# Fitting a minibinder to a PTS EIIA domain

The binder covers a surface of loops, helices and a short stretch of strand on a PTS EIIA type-2 domain-containing protein from Priestia. Hydrophobic side chains lie there beside charged groups and exposed backbone, facing the binder's third and fourth helices.

Target sequence: MIEKELLVIDEAFKNKEELIYSLSQKANELGKVSQISHYMQSVLKREEECSTAIGFSVAIPHGKSESVKIPFVAFARPQPFIQWDNNEEEIKLVFLIGVPKEQEGTVHLKILANISRKLIDEEFRLSLLKASSKEELYGLLTEAVQS

Starting binder sequence: MDTAARREALRLLGGPEETSEEMARRLGGPNFMANLRAASREGRRGYRRAAAELRRAVRRSRGRRRREAEEALREVELANRFFQIRLIVVRDAQ

Co-folded model of the target and the binder:
Amino acid sequence: MIEKELLVIDEAFKNKEELIYSLSQKANELGKVSQISHYMQSVLKREEECSTAIGFSVAIPHGKSESVKIPFVAFARPQPFIQWDNNEEEIKLVFLIGVPKEQEGTVHLKILANISRKLIDEEFRLSLLKASSKEELYGLLTEAVQS
Amino acid sequence: MDTAARREALRLLGGPEETSEEMARRLGGPNFMANLRAASREGRRGYRRAAAELRRAVRRSRGRRRREAEEALREVELANRFFQIRLIVVRDAQ
Repeated sequence: MIEKELLVIDEAFKNKEELIYSLSQKANELGKVSQISHYMQSVLKREEECSTAIGFSVAIPHGKSESVKIPFVAFARPQPFIQWDNNEEEIKLVFLIGVPKEQEGTVHLKILANISRKLIDEEFRLSLLKASSKEELYGLLTEAVQS
Repeated sequence: MDTAARREALRLLGGPEETSEEMARRLGGPNFMANLRAASREGRRGYRRAAAELRRAVRRSRGRRRREAEEALREVELANRFFQIRLIVVRDAQ
């Protein structure tokens, strides 16, 4: 579900769309997303309905799409931080979640629950912000998603 | 620390005990998406007002008053987190 190729740290993005595209492109390279544009359309449409910024400078963009072939969690820590929504706090940590359309109900909610539980912990959030390598991030994130 | 902005934010964001099912019933009906968007917008606005006021209180205070402001800010931050997650779950269940 999580792979080091799906982790991006200290890269600049103009906006949330560019960040989501970058992660979607990586997911496509790994065969998890078949059509990047279709997947992105579902994510951005879902975002417009109700922002996925969940406080503590974290956002969890996601969308159901037939283009998602294998469940995945991609992660970005942009530099500089991103203005996700107008007049809101900047986002420092982004989790892009892809789930095949037929698995949306149970797998989707389990991923959200696991990430949300760990992200309540301030020490864990600080660990993600301070991590200096993809290897360190991979360990932290694998633990959060699988527990 | 008890302020009007804090009280309003907590009212809009719900209590820690509200379930996704309870929220779904509260927002449900023929106008579900309109109700969802309004709840999200109102909750975020209430959170912003309360958080801004409490952050100012933290900066202006020392000792016990500062700790009380910090605790109130944390309370509103957590309420916002649970509220935003609940909204996501309720929307995605549709």

All structures and binding outcomes here are computed predictions, not measurements. Each variant mutates the running best, initially the starting binder, and residues belong to the binder unless assigned to the target.

## Variant 1: R to K at position 44, L to E at 78, D to E at 92

R44 hydrogen-bonds to the backbone of target S51 and A53, L78 rests on target F56, and D92 bonds with target R46, H62 and H108. Together the mutations are predicted to diminish binding sharply. E92 forms salt bridges with target R46 and K64, but K44 loses the backbone bonds and E78 has no lasting partner. Any of the three could be responsible.

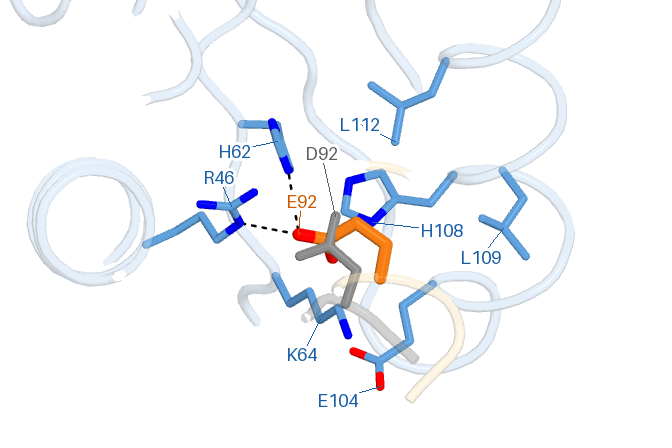
D to E at position 92 near target R46, H62 and K64, with the old side chain gray, the new one orange and target residues blue. Throughout, dashed lines are the polar contacts of just the one model drawn; the description keeps to bonds found in a majority of the models.

## Variant 2: R to L at position 91

In helix 4, R91 forms a salt bridge with target E49 while lying against the like-charged target R46. Leucine is predicted to diminish binding greatly, and no reliable pose emerges. The lost salt bridge may matter in this starting background.

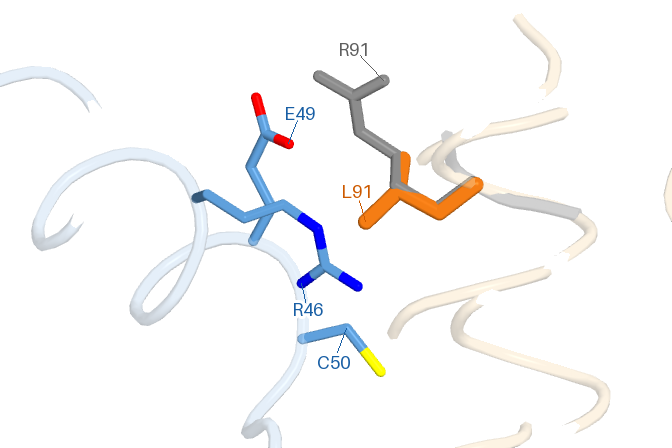
R to L at position 91, beside target R46, E49 and C50.

## Variant 3: M to K at position 33

M33, in helix 3, leans against target E49. Lysine is predicted to diminish binding severely, leaving the binder's placement uncertain. A nearby opposite charge apparently does not ensure that lysine can replace a nonpolar side chain.

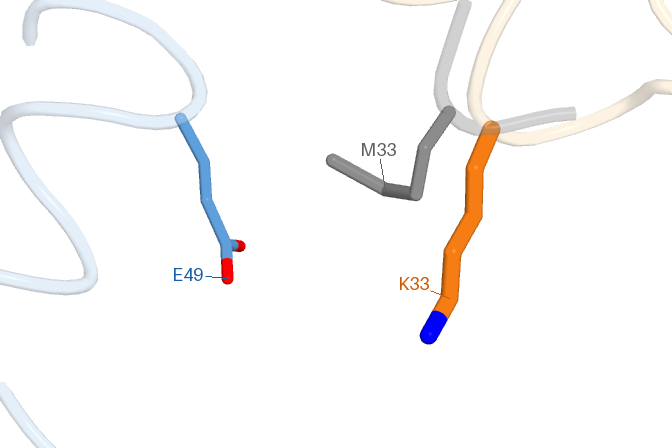
M to K at position 33, beside target E49.

## Variant 4: R to K at positions 44 and 55, L to F at 78

R44 bonds to the target backbone, R55 grazes target E89, and L78 meets target F56. Although chemically conservative, the set is predicted to diminish binding steeply. Without a dependable pose, the three effects cannot be separated.

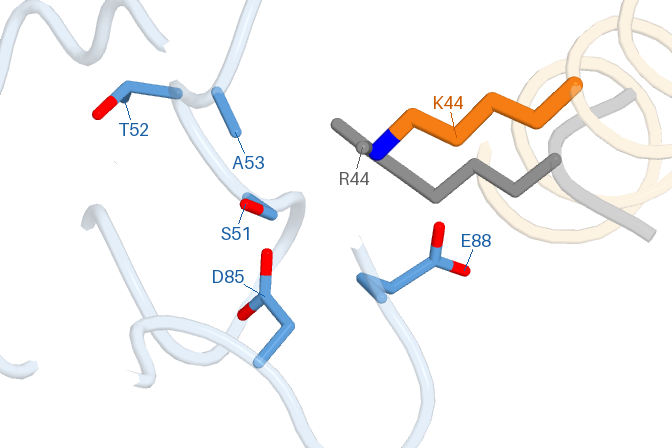
R to K at position 44, near target S51, A53 and E88.

## Variant 5: R to S at position 44

R44 reaches from helix 3 to the loop backbone at target S51 and A53. Serine alone is predicted to diminish binding greatly. No convincing complex forms, plausibly because serine is too short to span that gap.

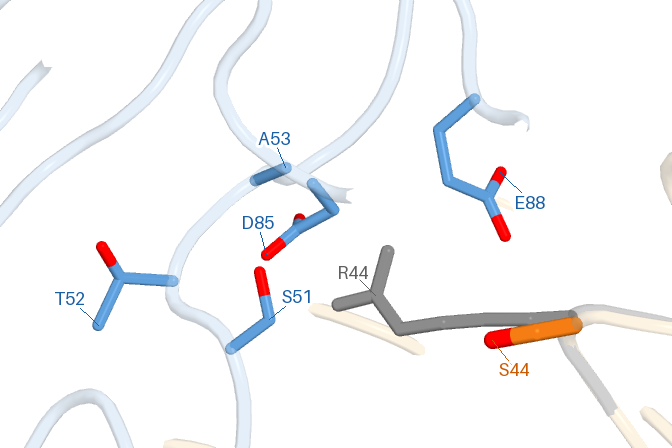
R to S at position 44, overlaid on the earlier pose near target S51, A53 and E88.

## Variant 6: I to M at position 85

I85, in helix 4, sits against target I54 and S116. Methionine is predicted to boost binding strongly, and this variant becomes the running best. M85 keeps both partners and adds target I60, while R81 gains contacts with target S116 and I120. The flexible, unbranched chain probably reaches further into this hydrophobic patch.

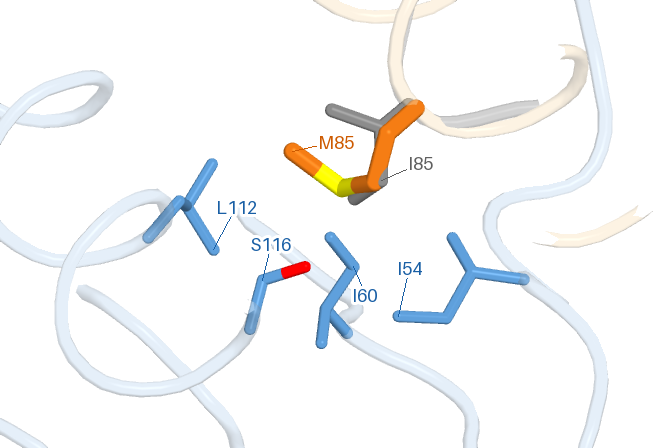
I to M at position 85, among target I54, I60, L112 and S116.

## Variant 7: L to A at position 36

L36, in helix 3, covers target C50. Trimming it to alanine is predicted to diminish binding sharply, with no trustworthy pose. A lone methyl group likely cannot maintain this nonpolar contact.

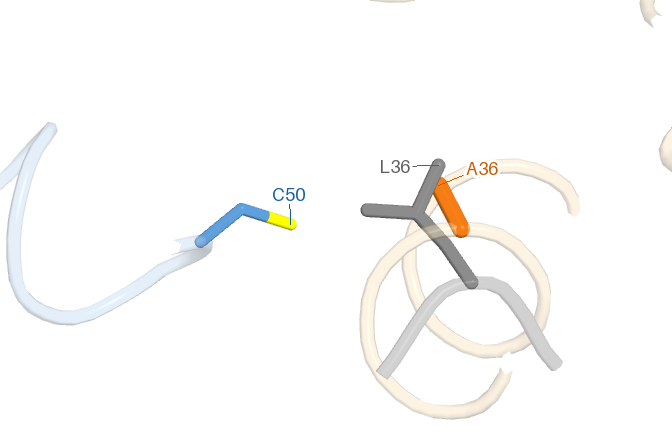
L to A at position 36, beside target C50.

## Variant 8: R to H at position 81

R81, in helix 4, touches target F56 and I120 and hydrogen-bonds to target S116. Histidine is predicted to boost binding and is carried forward. H81 retains target F56 and a bond to target S116, and now lies against target I54, bonding to its backbone. A compact ring with two nitrogens seems well suited to polar groups set among hydrophobic ones.

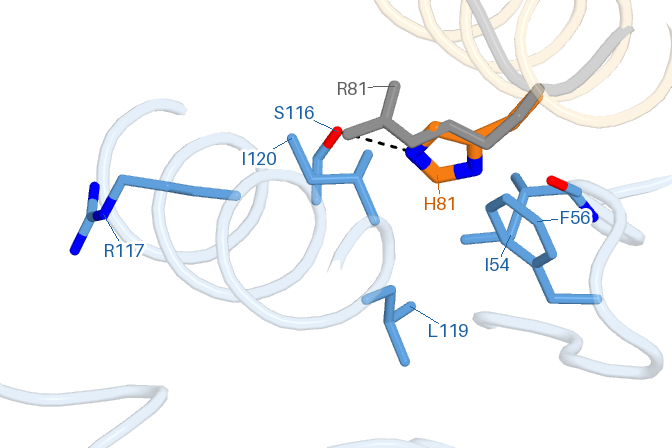
R to H at position 81, among target I54, F56, S116 and I120.

## Variant 9: F to L at position 82, R to E at 91, D to P at 92

F82 contacts target I120, R91 pairs with target E49, and D92 bonds with target R46, H62 and H108. The combination is predicted to diminish binding greatly. The binder shifts, with E91 taking over target R46 and H62 while L82 and P92 make only faint contact. Proline removes the acid and may distort the helix end, though its effect is not isolated.

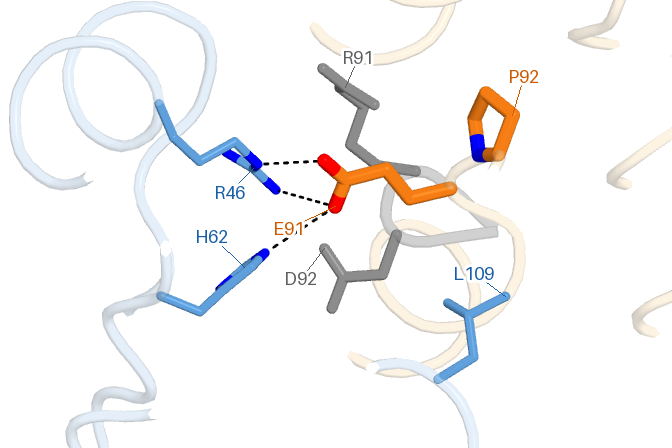
R to E at position 91 and D to P at 92 near target R46, H62 and L109, with the old binder overlaid on the new pose.

## Variant 10: M to L at position 33

M33 still rests on target E49. With leucine, predicted binding is essentially unchanged, so methionine stays. L33 only brushes that glutamate, suggesting that close packing here is dispensable and that a nonpolar replacement is easier to accommodate than lysine.

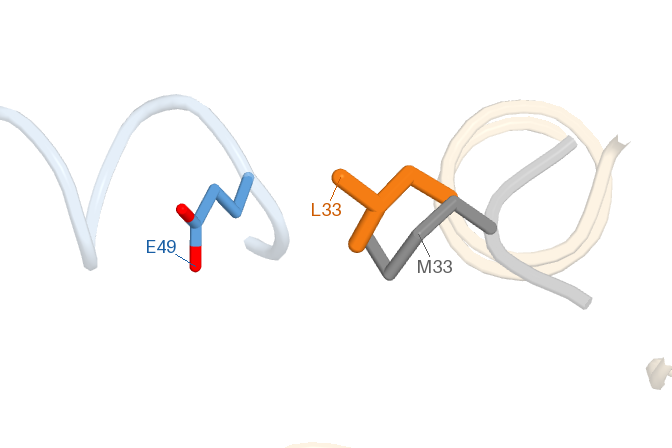
M to L at position 33, beside target E49.

## Variant 11: R to L at position 37, S to R at 40, M to L at 85

R37 bonds to the backbone of target E49, S40 skims target C50, and M85 contacts target I54, I60, L112 and S116. Predicted binding holds about level, and the running best stands. All three new residues touch the target only lightly, while V89 gains target L109. The contacts do not readily explain why so much loosening is tolerated.

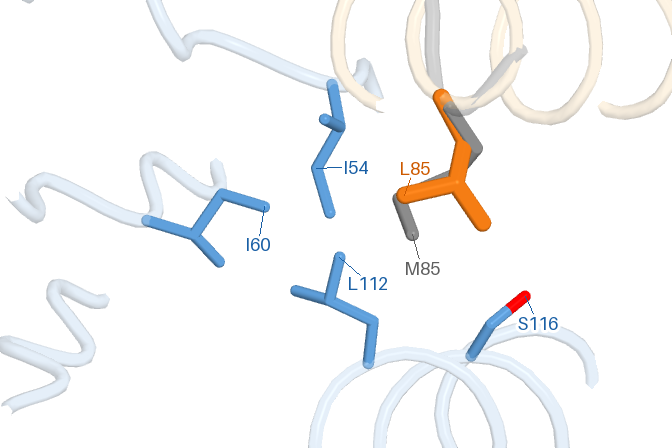
M to L at position 85, among target I54, I60, L112 and S116.

## Variant 12: Q to E at position 94

The terminal Q94 scarcely reaches target K64. Glutamate is predicted to leave binding much as it is and is not kept. The contact remains marginal, perhaps because a mobile chain end holds a salt bridge poorly.

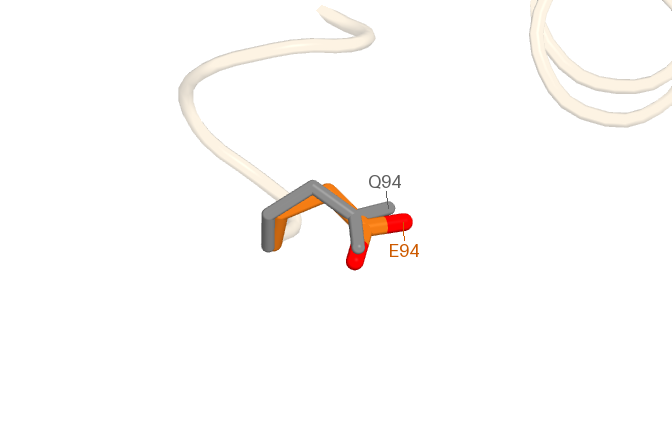
Q to E at position 94, with no target residue close enough to draw.

## Variant 13: E to S at position 18, Q to Y at 84, R to L at 91

E18, in a loop, has no stable target contact, Q84 lies on target I54, and R91 meets target R46 and E49. These mutations are predicted to boost binding, and all three enter the running best. S18 stays free of the target, Y84 rests on target I54, and L91 keeps target R46 while giving up the salt bridge.

Tyrosine may offer a broader hydrophobic face, and leucine may ease charge repulsion. Yet the same leucine fares badly in variant 2, so its effect appears to depend on its companions or on the mutations already adopted.

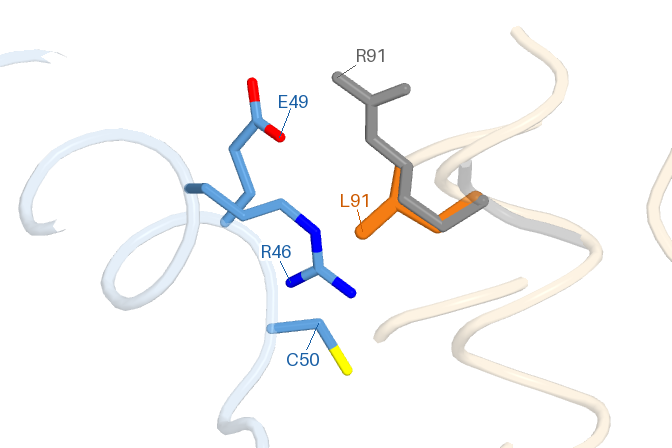
R to L at position 91, near target R46, E49 and C50.

## Variant 14: R to K at position 37

R37 donates a hydrogen bond to the backbone of target E49. Lysine makes little difference to predicted binding, and arginine remains. K37 touches the same residue without the bond, which therefore seems optional, as variant 11 also suggests.

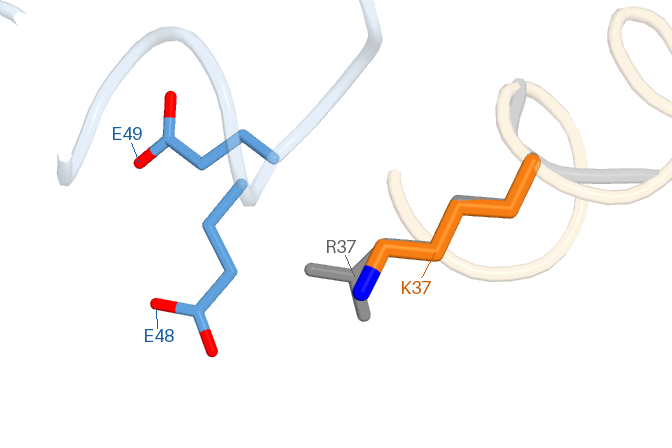
R to K at position 37, beside target E48 and E49.

## Variant 15: E to R at position 77, H to R at 81, Y to K at 84

E77 touches target F56, H81 links target I54 and S116, and Y84 covers target I54. The trio is predicted to diminish binding severely. The new residues keep similar neighbors, but the bond to target I54 disappears, as do L36's packing and the backbone bonds made by R37 and R44. Crowding positive charges along helix 4 may disturb the wider fit.

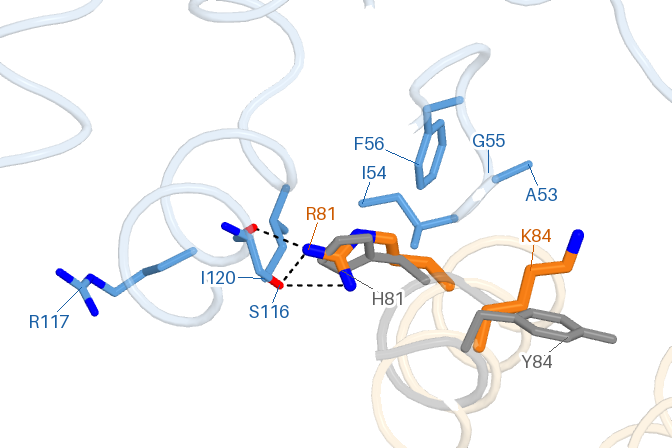
H to R at position 81 and Y to K at 84, near target I54, F56 and S116.

## Variant 16: H to D at position 81

H81 bonds to target I54 and S116 while touching target F56. Aspartate is predicted to diminish binding greatly, and the binder cannot be placed reliably. A short, charged side chain probably pays heavily for shedding water among these hydrophobic neighbors.

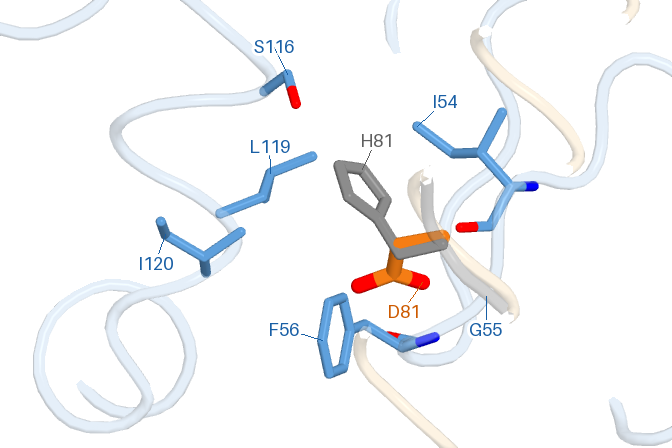
H to D at position 81, overlaid on the earlier pose near target I54, F56 and S116.

## Variant 17: R to E at position 44

R44 bonds to the backbone of target A53 and lies along target E88. Reversing its charge is predicted to diminish binding. E44 instead hydrogen-bonds to target N87, likely an incomplete substitute, since glutamate cannot donate to a backbone carbonyl and may repel target E88.

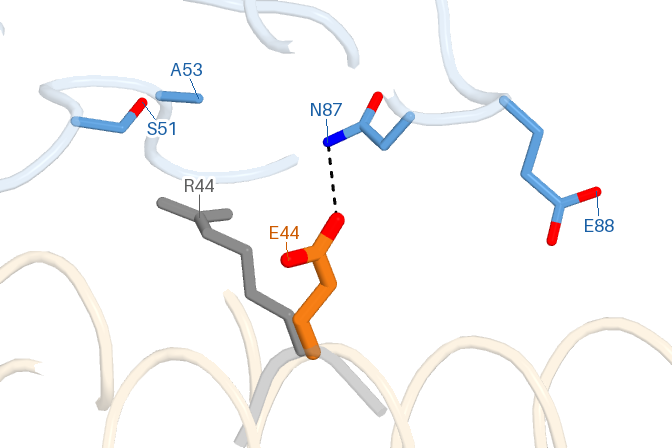
R to E at position 44, near target S51, A53, N87 and E88.

## Variant 18: F to L at position 82

F82 presses against target I120. Predicted binding stays about the same with leucine, which is not adopted. L82 makes only glancing contact while M85 regains target I60, so the aromatic ring appears unnecessary.

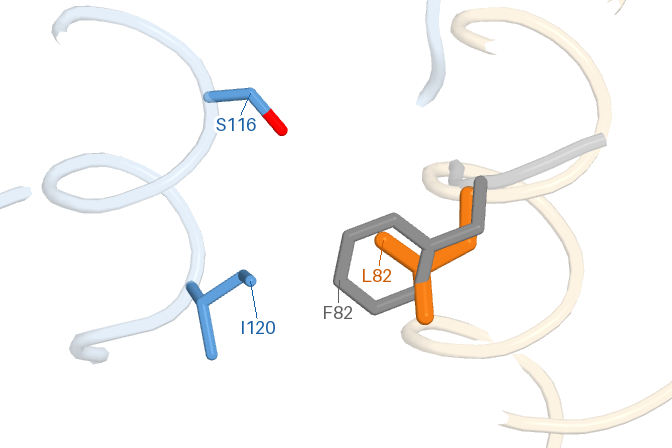
F to L at position 82, beside target S116 and I120.

## The resulting design

Variant 13 is the overall best. It carries E to S at position 18, R to H at 81, Q to Y at 84, I to M at 85 and R to L at 91, which together are predicted to boost binding greatly over the start.

Final binder sequence: MDTAARREALRLLGGPESTSEEMARRLGGPNFMANLRAASREGRRGYRRAAAELRRAVRRSRGRRRREAEEALREVELANHFFYMRLIVVLDAQ

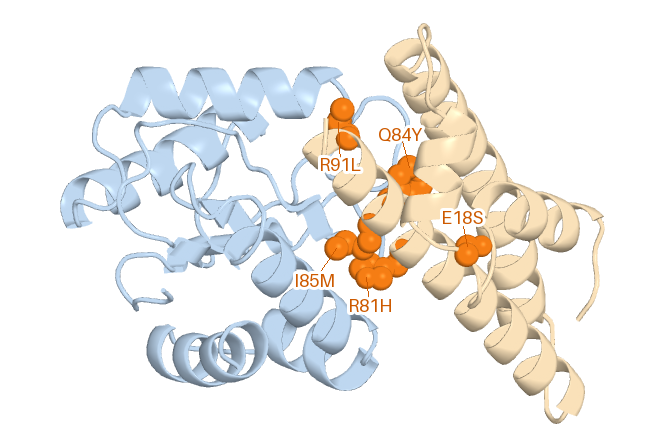
The whole final complex, with the target pale blue, the binder pale orange and side chains that differ from the start as orange spheres.

## What this target wants from a binder

Along helix 4, the predictions favor hydrophobic coverage of target I54, F56 and their neighbors. The clearest support, from single mutations, is for flexible methionine at 85 and histidine at 81, which combines packing with hydrogen bonds. Y84 and L91 are supported only as part of a set. D92 supplies an acid for target R46, H62 and H108, although it is never tested alone.

Along helix 3, the predictions favor a bulky nonpolar residue at 36 against target C50, arginine at 44 to reach the target's loop backbone, and methionine or leucine at 33. Positions 37, 82 and 94 tolerate the substitutions tried singly.

The predictions argue against shrinking L36, replacing R44, or placing lysine at 33 or aspartate at 81. They also disfavor making 77, 81 and 84 all positive. Position 91 calls for care, because the same mutation appears in variants with opposite predicted outcomes.